# Substitutions in a minibinder against a Glycomyces VapC toxin

The target was a VapC family toxin from a type II toxin-antitoxin system of Glycomyces. Its site consisted largely of loops, with contributions from neighboring helices.

Target sequence: MFLVDVNILVYAVNADHERHKATLDWLDGQLNGRGKTVGLPWENLVGFMRIMTNPRIFRRPLTSEKAWDQVDRWLDSSGAWVPTPGPGHRNVLERIMRTERPTVKLVPDAHLVALAIEHGLTIASADTGFAGFSEVRWIDPTRTDP

Starting minibinder, 91 residues: SEEERKAVEKVVRDFSKEIGKDLSVAVYFEPDGILANIYGDVEDPEDILLLARLLASVGVREFNIIDSHGDVKEFKISDSKGSVTLEELSQ

A model of the two together, with the target as the first chain:
């Protein structure tokens, strides 16, 4: 079971990205598989919409309506669910901040790591910074080239 | 063209190996030139300038650096008589 990072969502939608095909094939395979294998936290869904609607990134960005339509399609998929912080999230996050001591640019990732630990999820991300968190498994599904 | 896309992708791949950071790219063909959206963390100004020179050599005239949190730095490349200059665009 996976917690899916923003970059996976962006690469899966952006046909001009060099890792698009590999990422899309992986994500579709998870979304259409058996069981709820794709954790889509709201933070990452909002991050996806922020990126895809940004005219500083794209000359022809998605409209907000079309960005929402994509999120809605993912959430309607049989394999998708929304992990949220539970009662233990604060304690898990505290342990990560005290023991892993992430660098300043990895601090936002600590929240996702805590969420993944709480729900027993493997992080799916192109961000190699997740290799620095010892308590969570990380994979990069954007690289399928053996 | 597909040949141009592959050339840009190769520049980014080779540069990624040289600086030891994972970088990837999306390539767009615009009437005024090639735009490259670079995904990854490139913060050192000298690395950015080297990347700009390499991208200019394959026809890129504008590129963005998009970090792991979605923050964007925009750049325009000017190439005049073999002198490559770089302008960071402000909001």
């Amino acid at each position: 079971m996976f917690l899916v990072d923003v970059n996976i969502l962006v690469y899966a939608v952006n046909a001009d990205h060099e890792r698009h095909k590999a990422t899309l094939d992986w994500l579709d395979g998870q979304l259409n598989g058996r069981g709820k294998t794709v954790g889509l936290p709201w933070e990452n869904l909002v991050g996806f919409m922020r990126i895809m609607t940004n005219p500083r990134i794209f000359r022809r960005p998605l409209t907000s309506e079309k960005a929402w339509d994509q999120v809605d399609r993912w959430l309607d998929s049989s394999g998708a669910w929304v992990p949220t912080p539970g009662p233990g999230h604060r304690n898990v996050l505290e342990r990560i901040m005290r023991t892993e001591r992430p660098t300043v640019k990895l601090v936002p990732d600590a929240h996702l790591v805590a969420l993944a630990i709480e729900h027993g999820l493997t992080i799916a991300s192109a961000d190699t910074g997740f290799a620095g968190f010892s308590e969570v498994r990380w994979i990069d599904p954007t690289r399928t080239d053996p | 063209s597909e040949e141009e896309r592959k050339a840009v992708e190769k520049v980014v791949r080779d540069f990624s190996k040289e600086i030891g950071k994972d970088l990837s790219v999306a390539v767009y063909f615009e009437p005024d030139g090639i735009l490259a959206n670079i995904y990854g963390d490139v913060e050192d100004p000298e690395d950015i300038l080297l990347l700009a020179r390499l991208l200019a050599s394959v026809g890129v005239r504008e590129f963005n650096i998009i970090d792991s949190h979605g923050d964007v730095k925009e750049f325009k490349i000017s190439d005049s008589k073999g002198s490559v200059t770089l302008e960071e665009l402000s909001q």

All structures and binding outcomes here were predicted from models of the target-binder complex, and none was measured.

One target loop presented Asn14, Asp16, His17, Glu18 and Arg19. Another placed hydrophobic Ile57 and Phe58 among Arg56, Arg59 and Arg60. In the starting design, the binder's first strand ran along the former loop, while its second, third and fourth strands met the latter. Each variant was made from the best design so far, called the template, and compared with it.

## E87K

E87K made the design more likely to bind, by the model, and was carried forward. Neither glutamate nor lysine held a steady target contact from this binder loop, so the contacts did not explain the gain from reversing the charge.

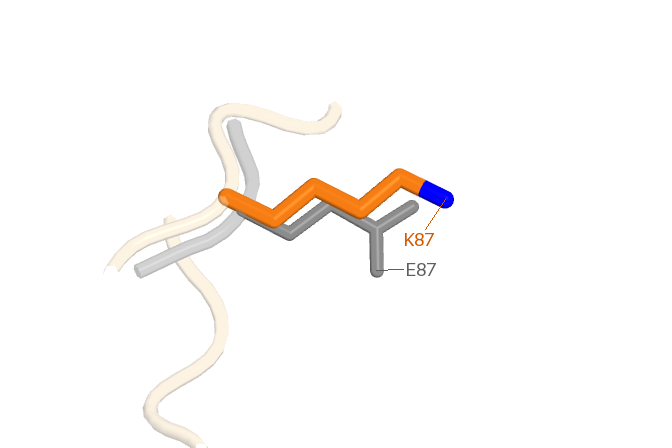
Close-up of E87K, with the old side chain gray and the new one orange; target residues, blue in these close-ups, were too distant to be drawn here. In every panel, a dashed line is a polar contact in that particular model; some don't hold up in repeat predictions, and the text doesn't count them.

## L35F

With L35F, the binder was predicted to be more likely to bind, and this variant became the template. On the second strand, Leu35 had grazed target Arg59, whereas Phe35 grazed target Ile57. Binder Glu30 switched its salt bridge from target Arg59 to Arg60, and binder Ser24 lost a hydrogen bond to target Tyr11. Given how little the ring touched, its benefit may have been indirect.

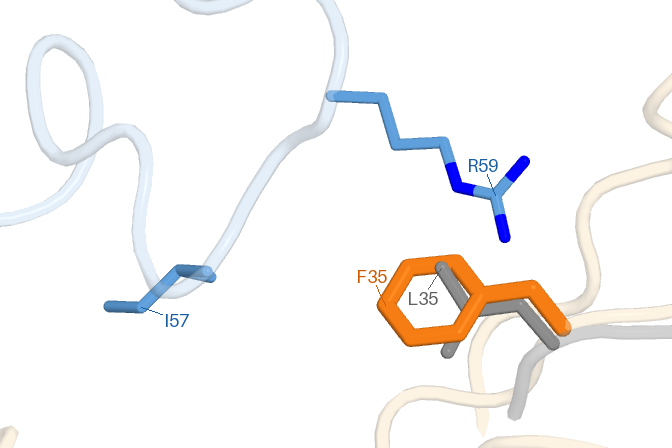
L35F beside target Ile57 and Arg59.

## Y28D

The model rated Y28D far less likely to bind, and the template stayed. Tyr28, on the binder's first strand, had hydrogen-bonded to target Asn14 and rested against Asp16 and Phe58. Aspartate lost these contacts and put a negative charge near target Asp16. Lost packing, lost hydrogen bonding and repulsion could all have contributed.

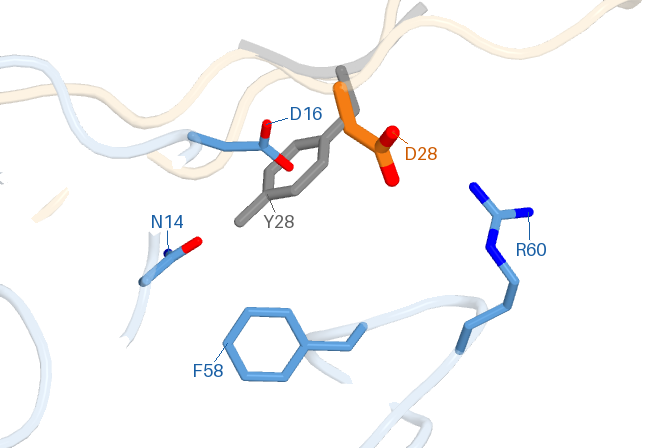
Y28D with target Asn14, Asp16, Phe58 and Arg60.

## I66L

I66L left the predicted likelihood of binding about the same and was not kept. Both isomers lay against target Ile57 from the binder's third strand, so leucine apparently filled the same hydrophobic role. New hydrogen bonds from binder Tyr39 to target Asn14, and from binder Asn64 to the target Ile57 backbone, brought no evident benefit.

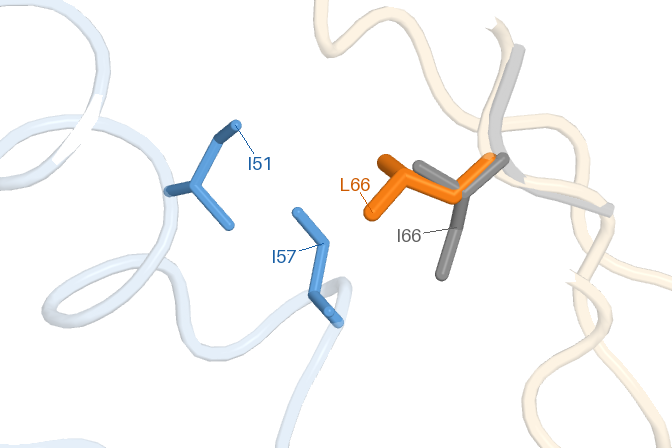
I66L near target Ile51 and Ile57.

## I66M + V72W

The variant I66M + V72W was far less likely to bind, by the model, and was dropped. Binder Met66 kept the contact with target Ile57 and also reached Ile51. On the fourth strand, Val72 had touched target Ile57 and hydrogen-bonded through its own backbone to Arg56. Trp72 lost that bond while spreading over target Asn54, Arg56 and Ile57. Binder His69 also lost its backbone hydrogen bond to target Arg50. The added bulk may have disturbed how the sheet sat against the loop, but neither substitution was tested alone.

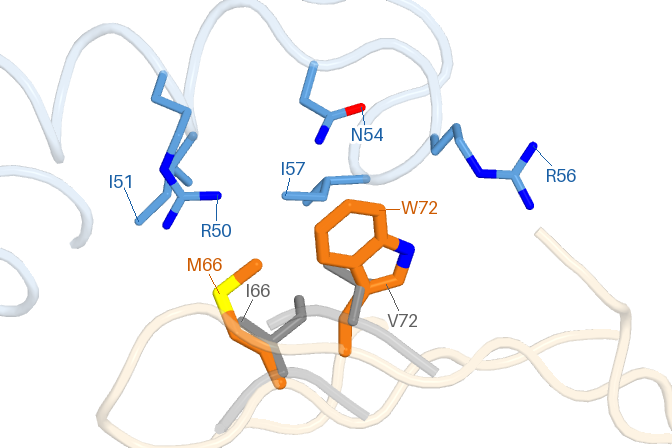
I66M + V72W with target Arg50, Ile51, Asn54, Arg56 and Ile57.

## L23Y + N64Q

Predicted binding was essentially unchanged by L23Y + N64Q, so neither was retained. In a binder loop, Tyr23 only brushed target Glu18 and Arg19, as leucine had. On the third strand, Gln64 preserved asparagine's hydrogen bond to the target Arg56 backbone, and its longer side chain reached Ile57. Binder Phe35 settled against target Arg59, but binder Glu62 lost its salt bridge to that arginine, and binder Glu74 lost its packing against target Arg56. Gains and losses may have canceled.

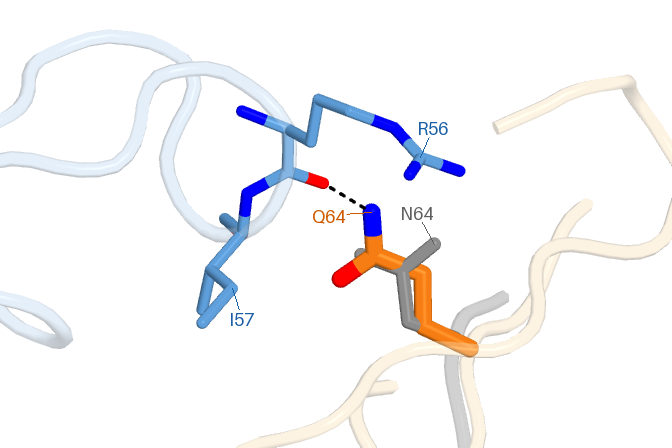
N64Q beside target Arg56 and Ile57.

## Y28W + D32E

Together, Y28W + D32E made binding less likely in the model, and the pair was discarded. Binder Trp28 lacked tyrosine's hydrogen bond to target Asn14 and its close fit against Asp16 and Phe58, merely skimming Asp16, Ile57 and Arg59. In a binder loop, Glu32 kept the salt bridge that aspartate had made with target Arg59. This suggested that position 28 caused the decline and needed more than aromatic character, although the effects were not separated.

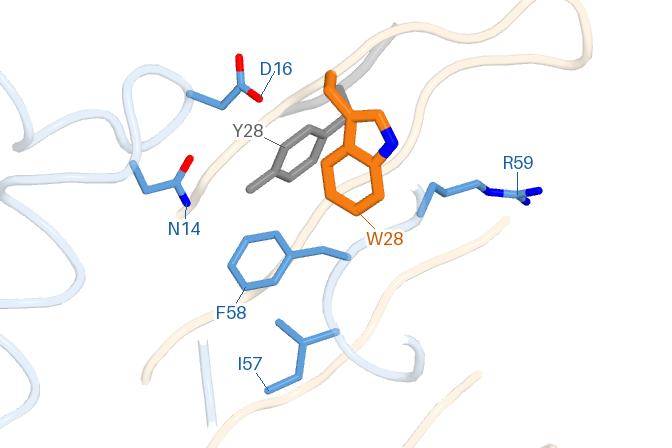
Y28W among target Asn14, Asp16, Ile57, Phe58 and Arg59.

## N37L

N37L was computed to be far less likely to bind and was set aside. From the binder's second strand, Asn37 had hydrogen-bonded to the backbone of target Ile57. The variant could not be placed reliably on the target, so its contacts were unknown. Leucine is similar in size but has no amide, and it may have left a target backbone group without a partner.

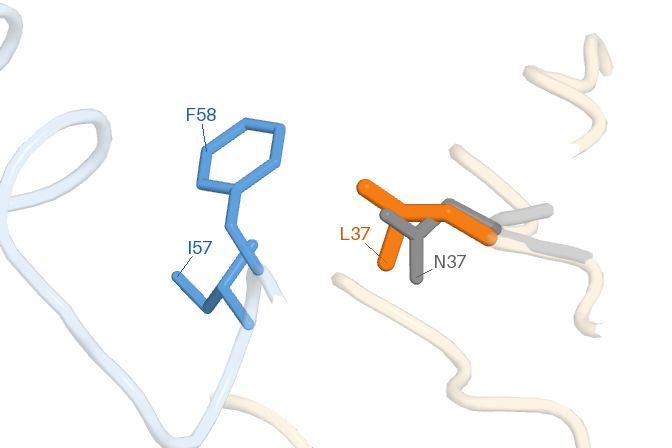
N37L near target Ile57 and Phe58.

## G70E

By the model, G70E was about as likely to bind as the template, which remained in place. Gly70, on the binder's fourth strand, had made only glancing contact with target Arg50, Ile51 and Ile57. Glutamate leaned against Ile51 but gained no salt bridge with Arg50. The backbone hydrogen bond from binder His69 to target Arg50 disappeared, suggesting that this bond was not essential.

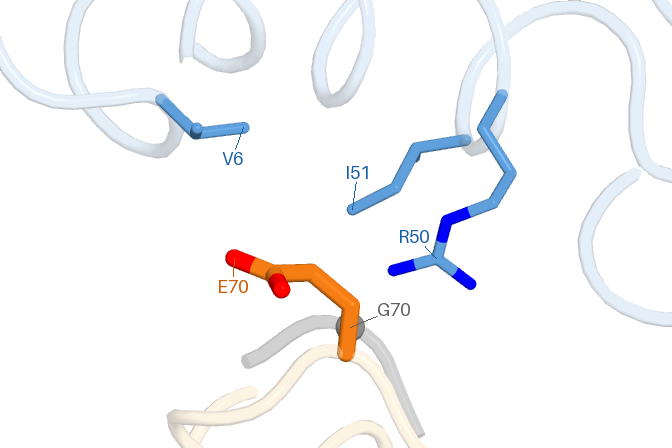
G70E with target Val6, Arg50 and Ile51.

## A26L

Binding became far less likely with A26L, according to the model, and alanine was retained. Ala26, on the binder's first strand, had nestled against target Asp16 and His17. The leucine variant gave no trustworthy arrangement of the complex. A plausible inference was that the space suited a methyl group, and a larger side chain pushed the strand away from the target loop.

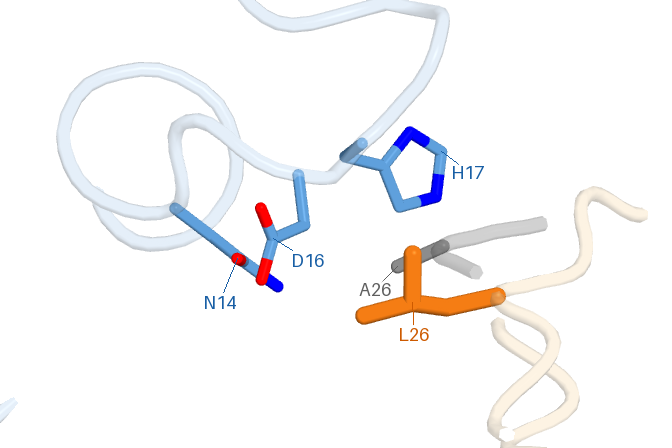
A26L beside target Asn14, Asp16 and His17.

## L23M

L23M made no appreciable difference to predicted binding and was not adopted. Where binder Leu23 had lightly touched target Glu18 and Arg19, Met23 formed a backbone hydrogen bond to Arg19. Binder Asp22 also no longer sat near the like charge of target Asp140. Both changes looked chemically favorable, yet neither yielded a clear gain.

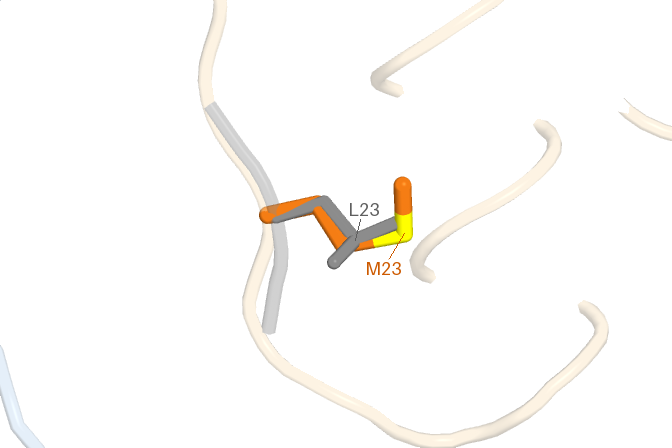
L23M, with no target residue near enough to be drawn.

## L23F + L89D

The model found L23F + L89D more likely to bind, and both entered the template. Binder Phe23 replaced leucine's faint contacts with a backbone hydrogen bond to target Arg19. In the binder's C-terminal loop, Leu89 had lacked a steady contact, while Asp89 just reached target Arg56. Methionine at position 23 had made the same backbone bond without benefit, so that bond alone seemed insufficient. An acid near the arginine-rich loop may have helped, but neither substitution could be credited separately.

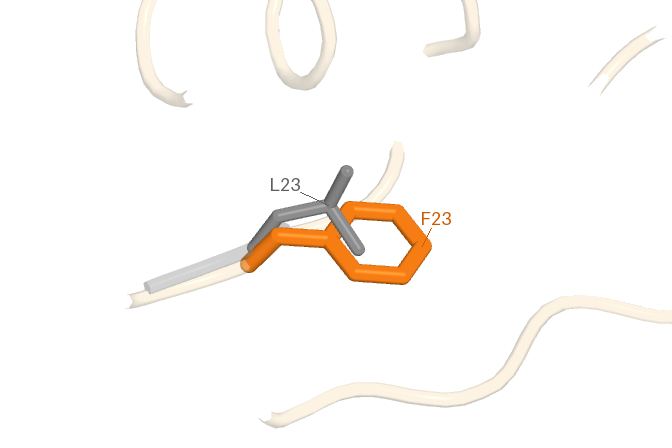
L23F, with no target residue within drawing range.

## D32L

After D32L, the modeled likelihood of binding stayed roughly level, and the template was kept. Binder Asp32 had formed a salt bridge with target Arg59, whereas leucine made no lasting contact. Binder Glu30 lost its packing against target Arg59 and its salt bridge with Arg60, and binder Tyr28 lost its packing against target Phe58. Binder Phe35 gained contact with Arg59. Either that compensated, or the lost interactions had contributed little.

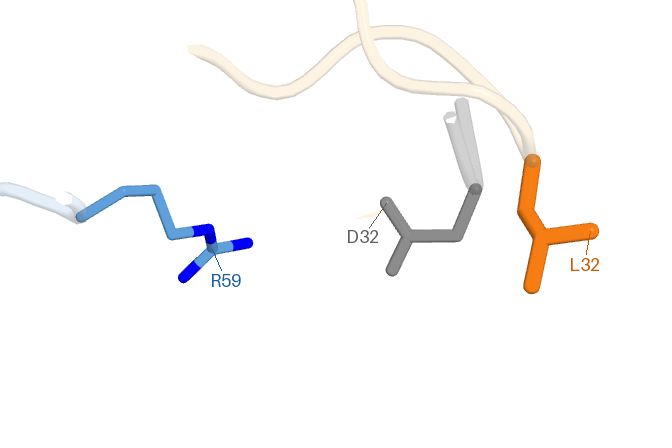
D32L near target Arg59.

## H69F

H69F was neither clearly more nor less likely to bind, by the model, and was not carried forward. From a binder loop, His69 had hydrogen-bonded to the target Lys105 backbone and rested on Pro108. Phenylalanine lost that bond but lay against both residues, and its own backbone still bonded to target Arg50. Nonpolar contact apparently made up for the polar one.

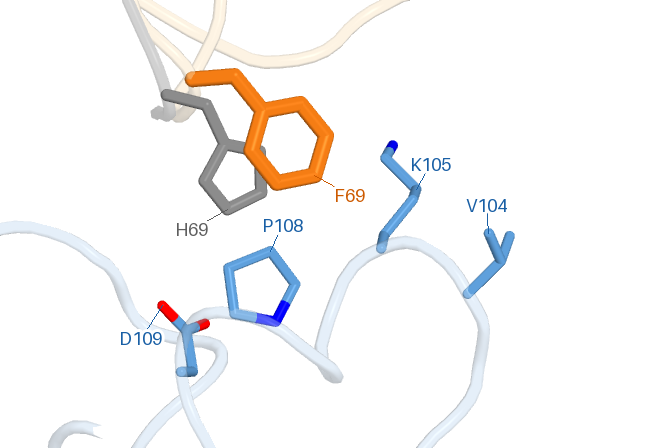
H69F with target Val104, Lys105, Pro108 and Asp109.

## T85S

The binding prediction was about the same for T85S, leaving the template unaltered. Neither threonine nor serine steadily engaged the target from the binder's fifth strand, consistent with little effect from removing a methyl group there.

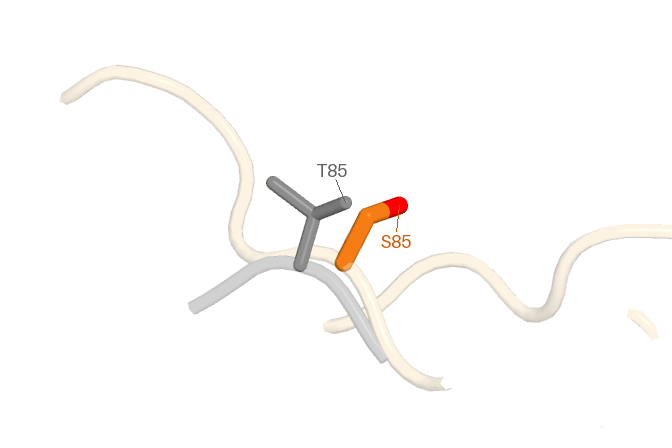
T85S, with no target residue close enough to appear.

## E30D + N37Y

E30D + N37Y left the binder far less likely to bind, by the model, and was rejected. Glu30, on the binder's first strand, had lain against target Arg59 and paired with Arg60, while binder Asn37 had bonded to the target Ile57 backbone. No dependable bound structure emerged for the variant. Aspartate shortened the acid's reach, and tyrosine replaced a compact amide with a bulky ring. The N37L result made the loss of Asn37 a plausible cause, though E30D could also have contributed.

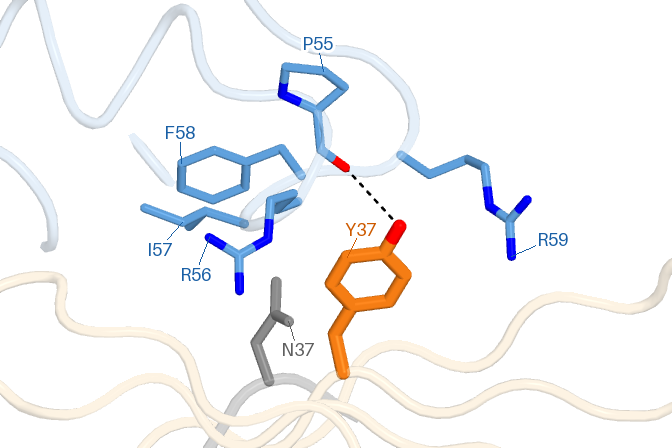
N37Y beside target Pro55, Arg56, Ile57, Phe58 and Arg59.

## E87K + L35F + L23F + L89D

The best design overall carried E87K + L35F + L23F + L89D. By the model, it was far more likely to bind than the starting design, and its interface was predicted with confidence. All four substitutions lay at the edge of the interface or away from it.

Final sequence: SEEERKAVEKVVRDFSKEIGKDFSVAVYFEPDGIFANIYGDVEDPEDILLLARLLASVGVREFNIIDSHGDVKEFKISDSKGSVTLKEDSQ

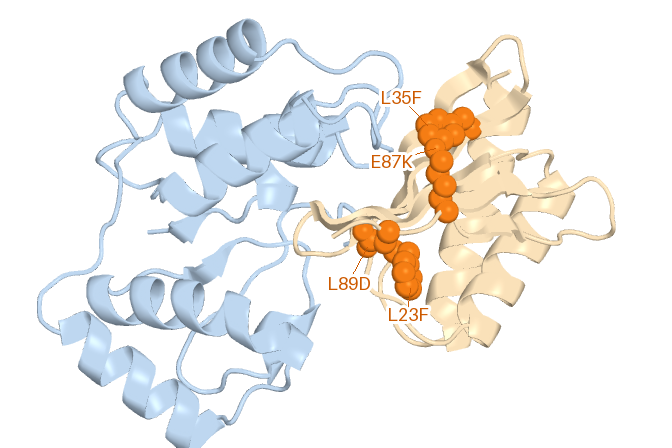
The whole final complex, with the target pale blue, the binder pale orange and the side chains that differ from the start as orange spheres.

## What the predictions favored

Along the target loop from Asn14 to Arg19, the predictions favored a closely fitted binder strand, with a small alanine at 26 and a tyrosine at 28 that could both pack and hydrogen-bond. Binder Asp22, Ser24, Val25 and Tyr39 added salt bridges, hydrogen bonds and packing on this side, but were never varied.

Around target Ile57, they favored a compact amide at binder position 37 to bond with the target backbone, and moderate aliphatic side chains: isoleucine or leucine at 66, alongside valine at 72. An amide at 64 supplied another bond to the target backbone. Binder acids at 30, 32, 62, 71 and 74 met the surrounding target arginines, although the one at 32 was dispensable. Positions 23, 69 and 70 tolerated change.

The predictions argued against enlarging binder Ala26, replacing Asn37, putting an acid or probably tryptophan at 28, and adding bulk at 66 and 72 together. They favored keeping these close contacts intact and making substitutions around the periphery.